The target is a DNA-binding response regulator of the NarL/FixJ family from an unclassified Luteibacter.

Target sequence: MTAPPFDPALDPAFPASPTPPIRILVVDDHPVFRAGLVAILSGAPDLHVLGEAATGQEAISLFRMHRPDVTLVDMMLPDFPGDRVILGIRQLDPGARSVVVTAFAGDCVARRALNAGAQAYLLKSATGDDLIDTIRAVHRGEQRIDAEVAQQLASFQGQEVLSERELDVLRGVAMGFENKQIASRLGLSPETVKEYVSNAMAKLRARNRAHAVSLAQARGFFRQA

Starting binder: MSLEERLKQFQKNIDKFEKAFEQSSKEYQEEIKELRKKPEKNPDEGDKYGELSYALDQAKEDERQMKDFYRGAMKFLNREDRKMKKELKKAKKK

Modelled complex:
């Protein structure tokens, strides 16, 4: 048995509005980030948060149950990444509208979100006004990308993406491990690790291993599910 | 929940998070410090040092982003609260 849909336009606890409020589902596993998003949205009378989810599975279930107008999705969730939530809700409703709100400015994470069908990509550092305006714009059918994120997407357009293996190897480098240690941890030969480091450095145009780690971190490569 | 109540609850959540983070960070730092005191290191202890140092760096970056977020959120909410009180004052003039 599913809960009946909540319609804030018919709830006497909400002040009368000439149009129905935009119904929002908030998806973020961090309780303070999620509470802050809800608090910001409650400052706008045309917006109503109808549900909160801390996992991707919860998000898809609440979407199925409540059919929000706009879903706010963090890219890092404990069960699977936020772009999988976006794909999942779009299978339920091809017109589903989503806004990514995340800590990650890197072009890699942003491209995954946009490829999944997100209409907007905002950083958690965005102002409450930016968040509210973006939700309204997405509800109207527009697209919004944080200016810093848009700059990174433009700066790295056409550049190669690191493979999963290259990322795994670079994480080991970031931890201070030598190639032999990384090889042992990943079940690879040291020669294979050396090749992944070399390829990752070439793709990032890094001068050395430390520089490669710095560049990968700045572009959000390490913040994968 | 009113805007004022949401502000109060949000502040409580922030205080709770900061307290928990300070405790966790101190625990990480103490474990790292103990590993550095050992006069002879072996590969297993070196691996653990690397993993703990990386985890602490990640946690510090996450906490920095959290502070930036809730500072902005509080600024926004306080502004909206002032706007609402100003509109109520205008509506009550004669």
């Amino acid at each position: 048995m599913t809960a009946p849909p909540f319609d804030p336009a018919l709830d006497p606890a909400f002040p009368a509005s000439p149009t129905p409020p935009i119904r929002i589902l908030v998806v973020d596993d961090h309780p303070v980030f999620r509470a802050g998003l809800v608090a910001i949205l409650s400052g706008a009378p045309d917006l109503h948060v109808l549900g909160e989810a801390a996992t991707g599975q919860e998000a898809i279930s609440l979407f199925r149950m409540h059919r929000p107008d706009v879903t706010l999705v963090d890219m890092m969730l404990p069960d699977f990444p936020g772009d999988r939530v976006i794909l999942g809700i779009r299978q339920l409703d091809p017109g589903a509208r989503s806004v990514v709100v995340t800590a990650f400015a890197g072009d890699c994470v942003a491209r995954r979100a946009l490829n999944a069908g997100a209409q907007a990509y905002l950083l958690k550092s965005a102002t409450g006004d930016d968040l509210i305006d973006t939700i309204r714009a997405v509800h109207r059918g527009e697209q919004r990308i944080d200016a810093e994120v848009a700059q990174q997407l433009a700066s790295f357009q056409g550049q190669e993406v690191l493979s999963e293996r290259e990322l795994d190897v670079l994480r080991g480098v970031a931890m201070g491990f030598e190639n032999k240690q990384i090889a042992s941890r990943l079940g690879l030969s040291p020669e294979t690790v050396k090749e992944y480091v070399s390829n990752a450095m070439a793709k990032l145009r890094a001068r050395n291993r430390a520089h490669a780690v710095s560049l990968a971190q700045a572009r959000g490569f390490f913040r994968q599910a | 929940m009113s805007l004022e109540e949401r502000l109060k609850q949000f502040q409580k959540n922030i205080d709770k998070f900061e307290k928990a983070f300070e405790q966790s960070s101190k625990e990480y730092q103490e474990e790292i410090k103990e590993l550095r005191k050992k006069p002879e290191k072996n590969p297993d202890e070196g691996d653990k040092y690397g993993e703990l140092s990386y985890a602490l760096d990640q946690a510090k970056e996450d906490e920095r982003q959290m502070k930036d977020f809730y500072r902005g959120a509080m600024k926004f909410l306080n502004r909206e609260d002032r706007k609402m009180k100003k509109e109520l004052k205008k509506a009550k003039k004669k």

All structures and effects on binding are computed predictions, not measurements.

## Trial 1

What happens on changing the binder's tyrosine 54 to histidine and phenylalanine 76 to methionine? Predicted binding is greatly reduced. Tyr54 rested against the target's Ala174 and Met175, and Phe76 against its Ile40, Gly128, Asp129 and Ile132. Large rings may suit these mostly nonpolar patches, but the variant has no reliable pose, and neither replacement can be blamed alone.

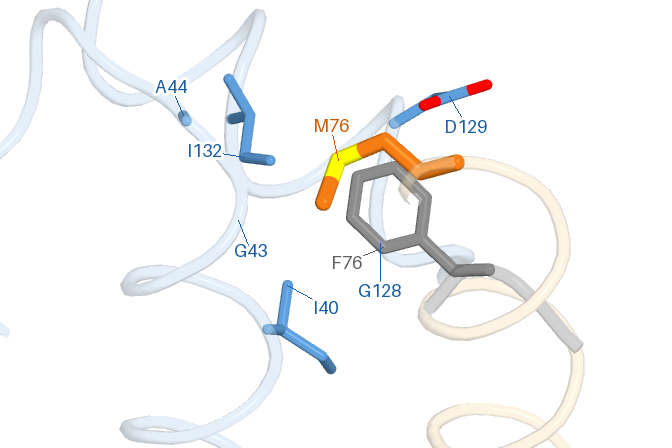
Phenylalanine 76 to methionine near target Ile40, Asp129 and Ile132, with the old side chain gray, the new orange and the target blue. The close-ups each come from a single predicted structure, whose polar contacts are dashed; the text goes by what most predictions agree on, which may be fewer bonds.

## Trial 2

How does the binder fare with glycine 50 to leucine and leucine 77 to tryptophan? It ranks lower than the running best. Gly50 grazed the target's Met175, while Leu77 lay against its Ala39. Either larger side chain could crowd the interface, though the uncertain placement leaves this unconfirmed.

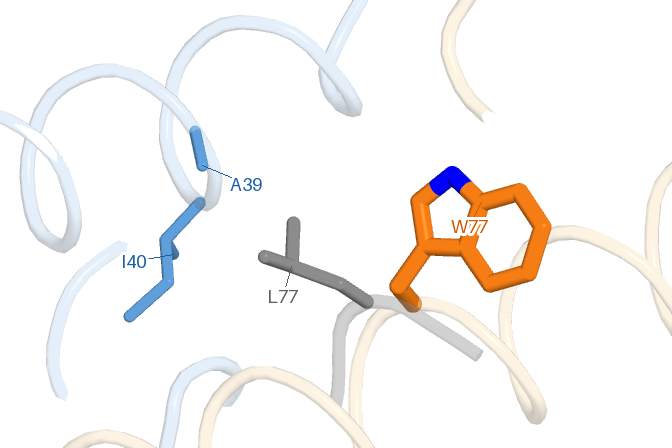
Leucine 77 to tryptophan beside target Ala39 and Ile40.

## Trial 3

What follows from phenylalanine 69 to isoleucine with arginine 79 to glutamate? Predicted binding is sharply reduced. Phe69 nestled among the target's Phe33, Gly36, Leu37 and Lys124, and Arg79 formed a salt bridge with its Asp129. No dependable complex emerges. Isoleucine may fill that site poorly, and glutamate could repel Asp129.

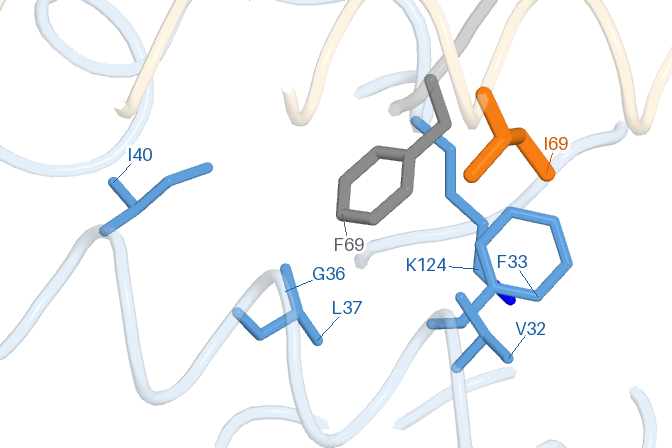
Phenylalanine 69 to isoleucine, overlaid on the earlier pose near target Phe33, Gly36, Leu37 and Lys124.

## Trial 4

What is the effect of aspartate 47 to threonine with glycine 50 to leucine? The variant ranks lower, with its position unresolved. Asp47 lay against the target's Phe177, and Gly50 brushed its Met175. Leu50 has now appeared in two losing pairs, making it suspect, but it has not been tested alone.

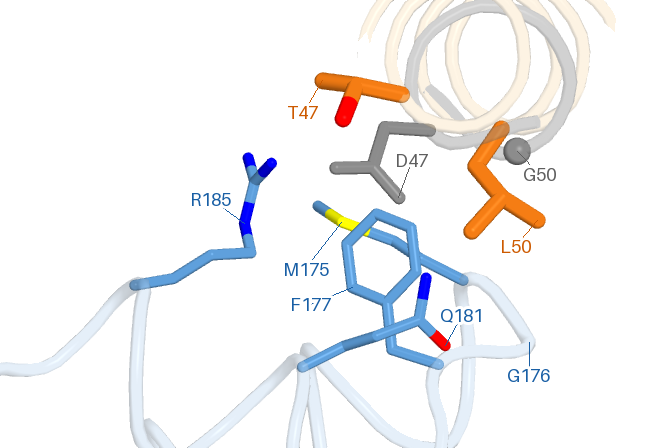
Aspartate 47 to threonine and glycine 50 to leucine, overlaid on the earlier pose near target Met175 and Phe177.

## Trial 5

Where do phenylalanine 10 to leucine and glutamate 80 to aspartate leave the binder? It ranks far lower and has no trustworthy pose. Phe10 covered the target's Ala35 and Gly36, while Glu80 sat near its similarly charged Asp129. Leucine offers less surface and aspartate keeps the negative charge, but their effects cannot be separated.

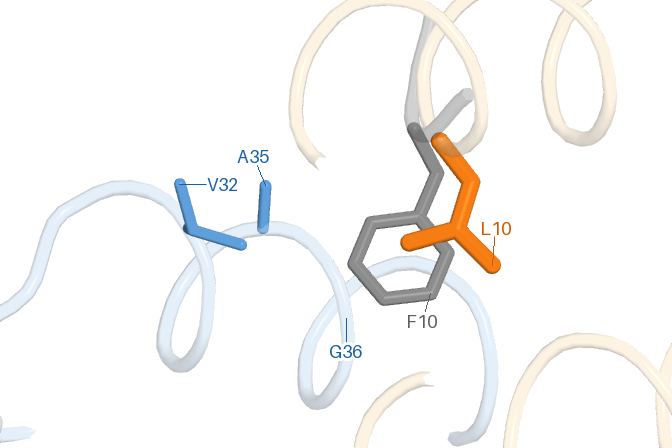
Phenylalanine 10 to leucine beside target Val32, Ala35 and Gly36.

## Trial 6

What does arginine 6 to isoleucine do? Predicted binding is reduced. Arg6 leaned on the target's Ser42 and hydrogen-bonded to it. Isoleucine's short, nonpolar side chain cannot make that bond, a plausible explanation, although the new contacts are uncertain.

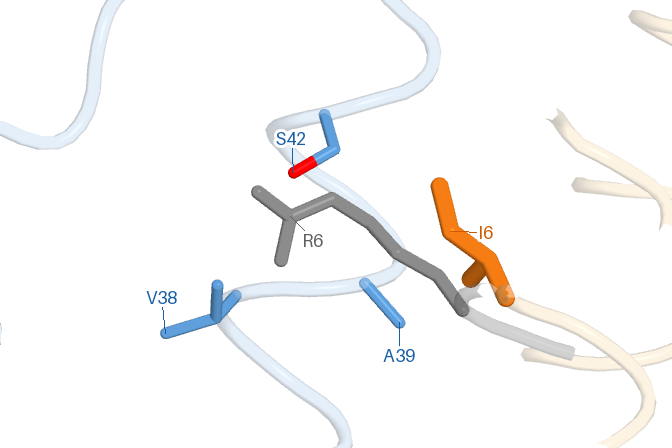
Arginine 6 to isoleucine near target Val38, Ala39 and Ser42.

## Trial 7

What comes of aspartate 47 to methionine with glutamine 58 to phenylalanine? Predicted binding is improved, and this becomes the running best. Met47 keeps the contact with the target's Phe177, offering that ring a nonpolar partner in place of a charge. Gln58 only skimmed the target's Gln217 and Arg223, whereas Phe58 settles against Phe222 and Arg223. Either replacement could contribute, and both are carried forward.

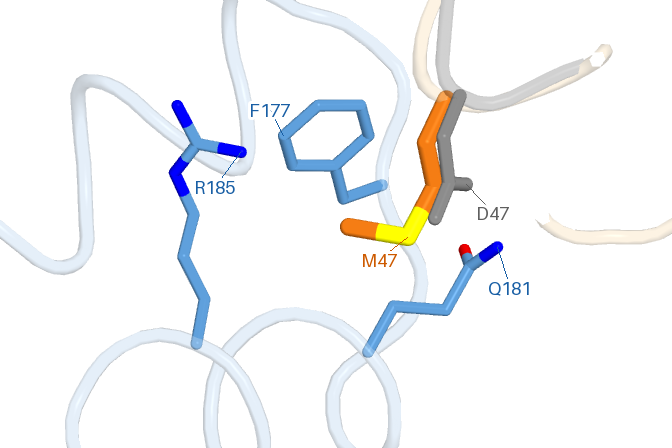
Aspartate 47 to methionine beside target Phe177, Gln181 and Arg185.

## Trial 8

How does the binder respond to phenylalanine 10 to tyrosine with arginine 79 to tyrosine? It ranks far lower than the running best, with no reliable placement. A hydroxyl may fit badly where Phe10 met the target's Ala35 and Gly36, and neutral Tyr79 cannot maintain the salt bridge to its Asp129. Either could be responsible.

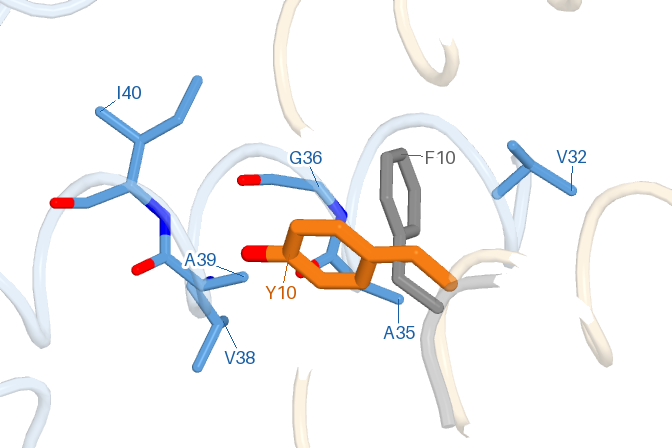
Phenylalanine 10 to tyrosine, overlaid on the earlier pose near target Ala35, Gly36 and Ala39.

## Trial 9

What happens with phenylalanine 58 to aspartate? Predicted binding is reduced. Asp58 forms a salt bridge with the target's Arg223, but the ring's packing against Phe222 and Arg223 is gone. The binder's Asp62 also loses its own bridge to Arg223, and its Phe69 loses contact with target Lys124. The new charge pair apparently just displaces an existing one.

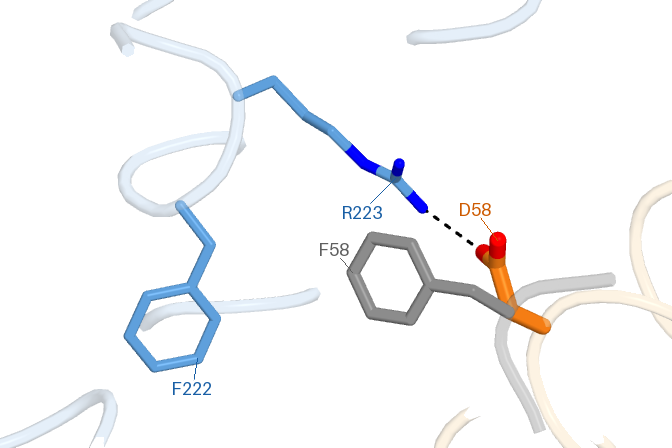
Phenylalanine 58 to aspartate beside target Phe222 and Arg223.

## Trial 10

What does phenylalanine 10 to leucine do by itself? Predicted binding is essentially unchanged, so Phe10 stays. Leu10 meets the target's Ala39 instead of Ala35 and Gly36. The binder's Tyr70 gains contact with target Gly36 and a hydrogen bond to the Val32 backbone, while Phe69 loses Lys124. These shifts may cancel out. Because the running best has changed, this does not pin trial 5's loss on Asp80.

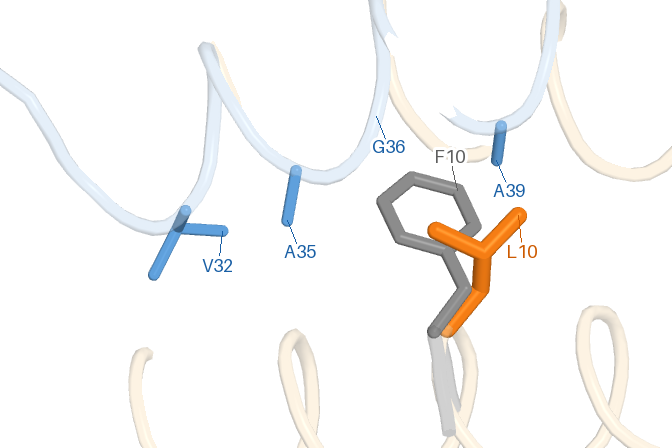
Phenylalanine 10 to leucine near target Ala35, Gly36 and Ala39.

## Trial 11

What is the result of aspartate 62 to tryptophan? The design ranks far lower. Asp62 formed a salt bridge with the target's Arg223, and tryptophan removes the charge while adding considerable bulk. With the pose uncertain, lost pairing and crowding are both possible causes.

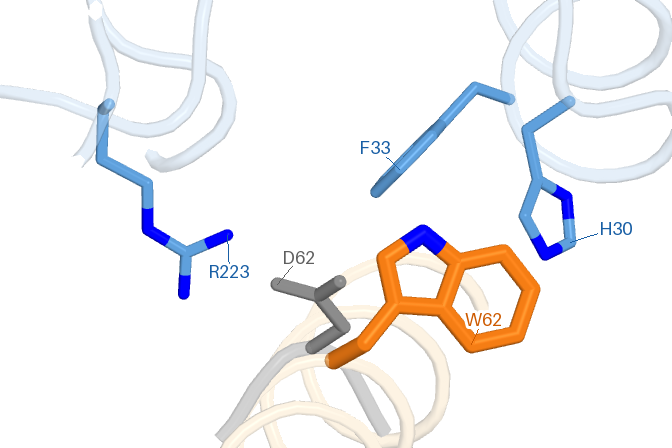
Aspartate 62 to tryptophan, overlaid on the earlier pose near target His30, Phe33 and Arg223.

## Trial 12

How do arginine 6 to glutamine and methionine 47 to valine perform together? Predicted binding is greatly reduced, and no clear pose remains. Arg6 hydrogen-bonded to the target's Ser42, and Met47 lay against its Phe177. Both replacements shorten the side chain, so either may fall short of its partner.

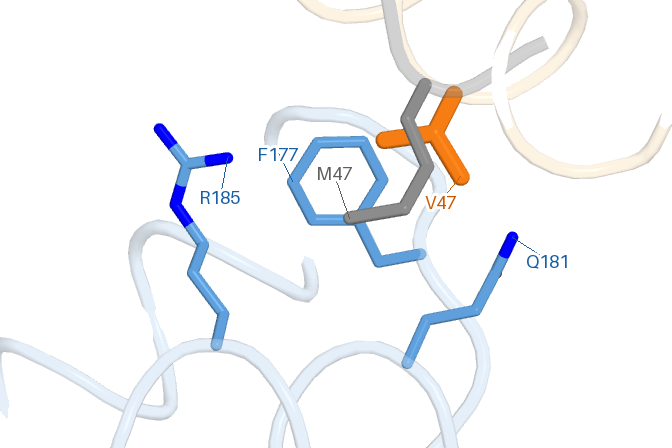
Methionine 47 to valine, overlaid on the earlier pose near target Phe177, Gln181 and Arg185.

## Trial 13

What follows from lysine 38 to leucine? Predicted binding is greatly improved, making this the running best. Neither side chain at this binder loop position touches the target steadily, yet the first helix shifts its contacts. Phe10 gains the target's Ser42 and Gly43 while leaving Gly36, and Asn13 gains Ala39. Arg6 stops packing against Ser42, and Phe17 leaves His30. Leucine may alter how the helices sit, but the contacts do not establish the cause.

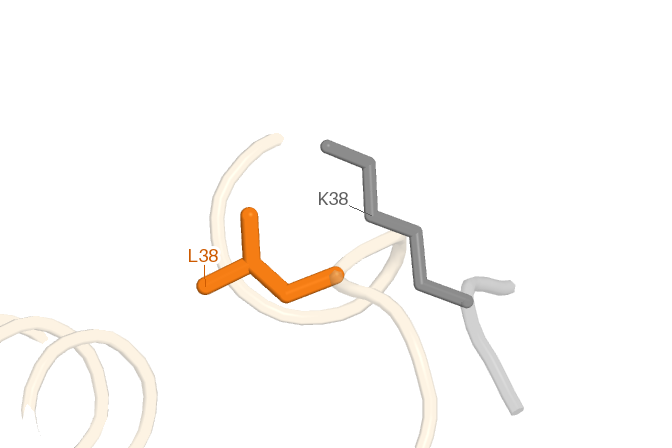
Lysine 38 to leucine, with the old binder overlaid on the new pose and no target residue close enough to draw.

## Trial 14

How does glutamine 9 to isoleucine compare? It ranks about level with the running best and is not kept. Neither residue makes lasting contact with the target, so the added nonpolar surface presumably has no partner there.

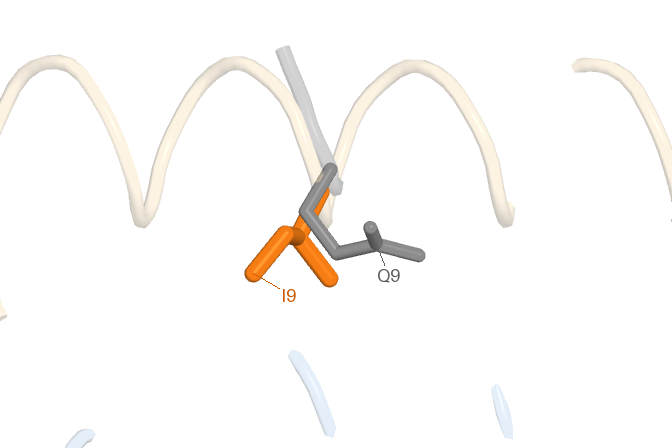
Glutamine 9 to isoleucine, with no target residue close enough to draw.

## Trial 15

What does glycine 50 to asparagine bring? Predicted binding is about the same, so Gly50 stays. Glycine grazed the target's Met175 and Phe177. Asparagine rests against Phe177, but the binder's Glu51 loses its packing against target Arg185, perhaps offsetting the gain. This position evidently has room for a modest polar side chain.

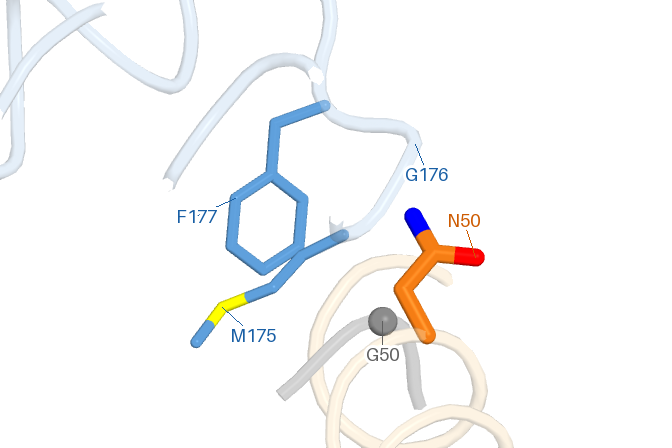
Glycine 50 to asparagine beside target Met175, Gly176 and Phe177.

## Trial 16

What happens with serine 24 to alanine? Predicted binding is effectively unchanged, and Ser24 is retained. Serine lightly touched the target's His30, Pro31 and Val32, and alanine still brushes His30 and Val32. The hydroxyl seems to contribute little.

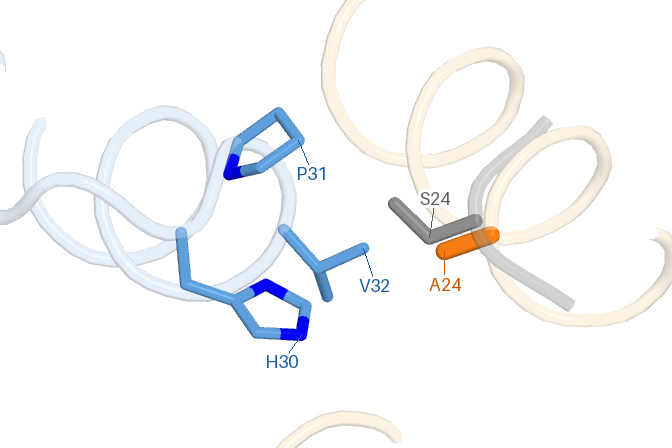
Serine 24 to alanine near target His30, Pro31 and Val32.

## What the target favors

The best design overall comes from trial 13 and ranks far higher than the start, with a confidently predicted interface. It carries lysine 38 to leucine, aspartate 47 to methionine and glutamine 58 to phenylalanine.

Final binder: MSLEERLKQFQKNIDKFEKAFEQSSKEYQEEIKELRKLPEKNPDEGMKYGELSYALDFAKEDERQMKDFYRGAMKFLNREDRKMKKELKKAKKK

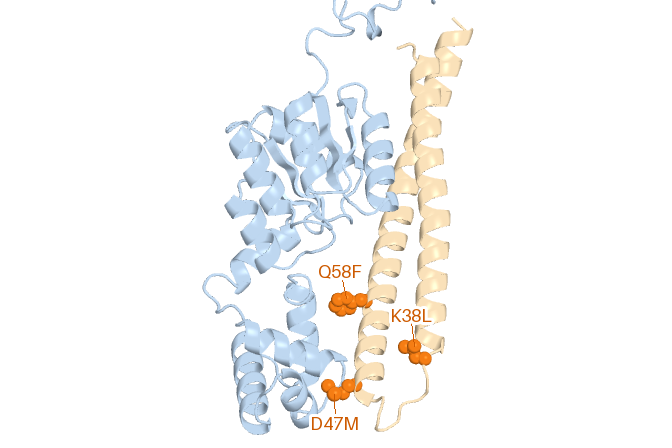
The final complex, with the target pale blue, the binder pale orange and the changed side chains as orange spheres.

The predictions favor nonpolar side chains along the target's surface from Val32 to Ile40, supplied by the binder's Phe17, Met66, Phe69, Phe76 and Leu77. On a second patch, they favor binder Met47 against Phe177, Tyr54 against Ala174 and Met175, and Phe58 against Arg223. Most of these preferences rest on modelled contacts or paired replacements.

Complementary charges accompany this packing: binder Glu51, Asp62 and Arg79 pair with target Arg185, Arg223 and Asp129, respectively. The predictions also favor leucine at binder position 38, away from the interface, and a long polar residue at position 6, although Arg6 ends up against target Pro45 while Asn13 hydrogen-bonds to Ser42.

The clearest things to avoid, by prediction, are isoleucine at binder position 6, an acid in place of Phe58 and bulky tryptophan in place of Asp62.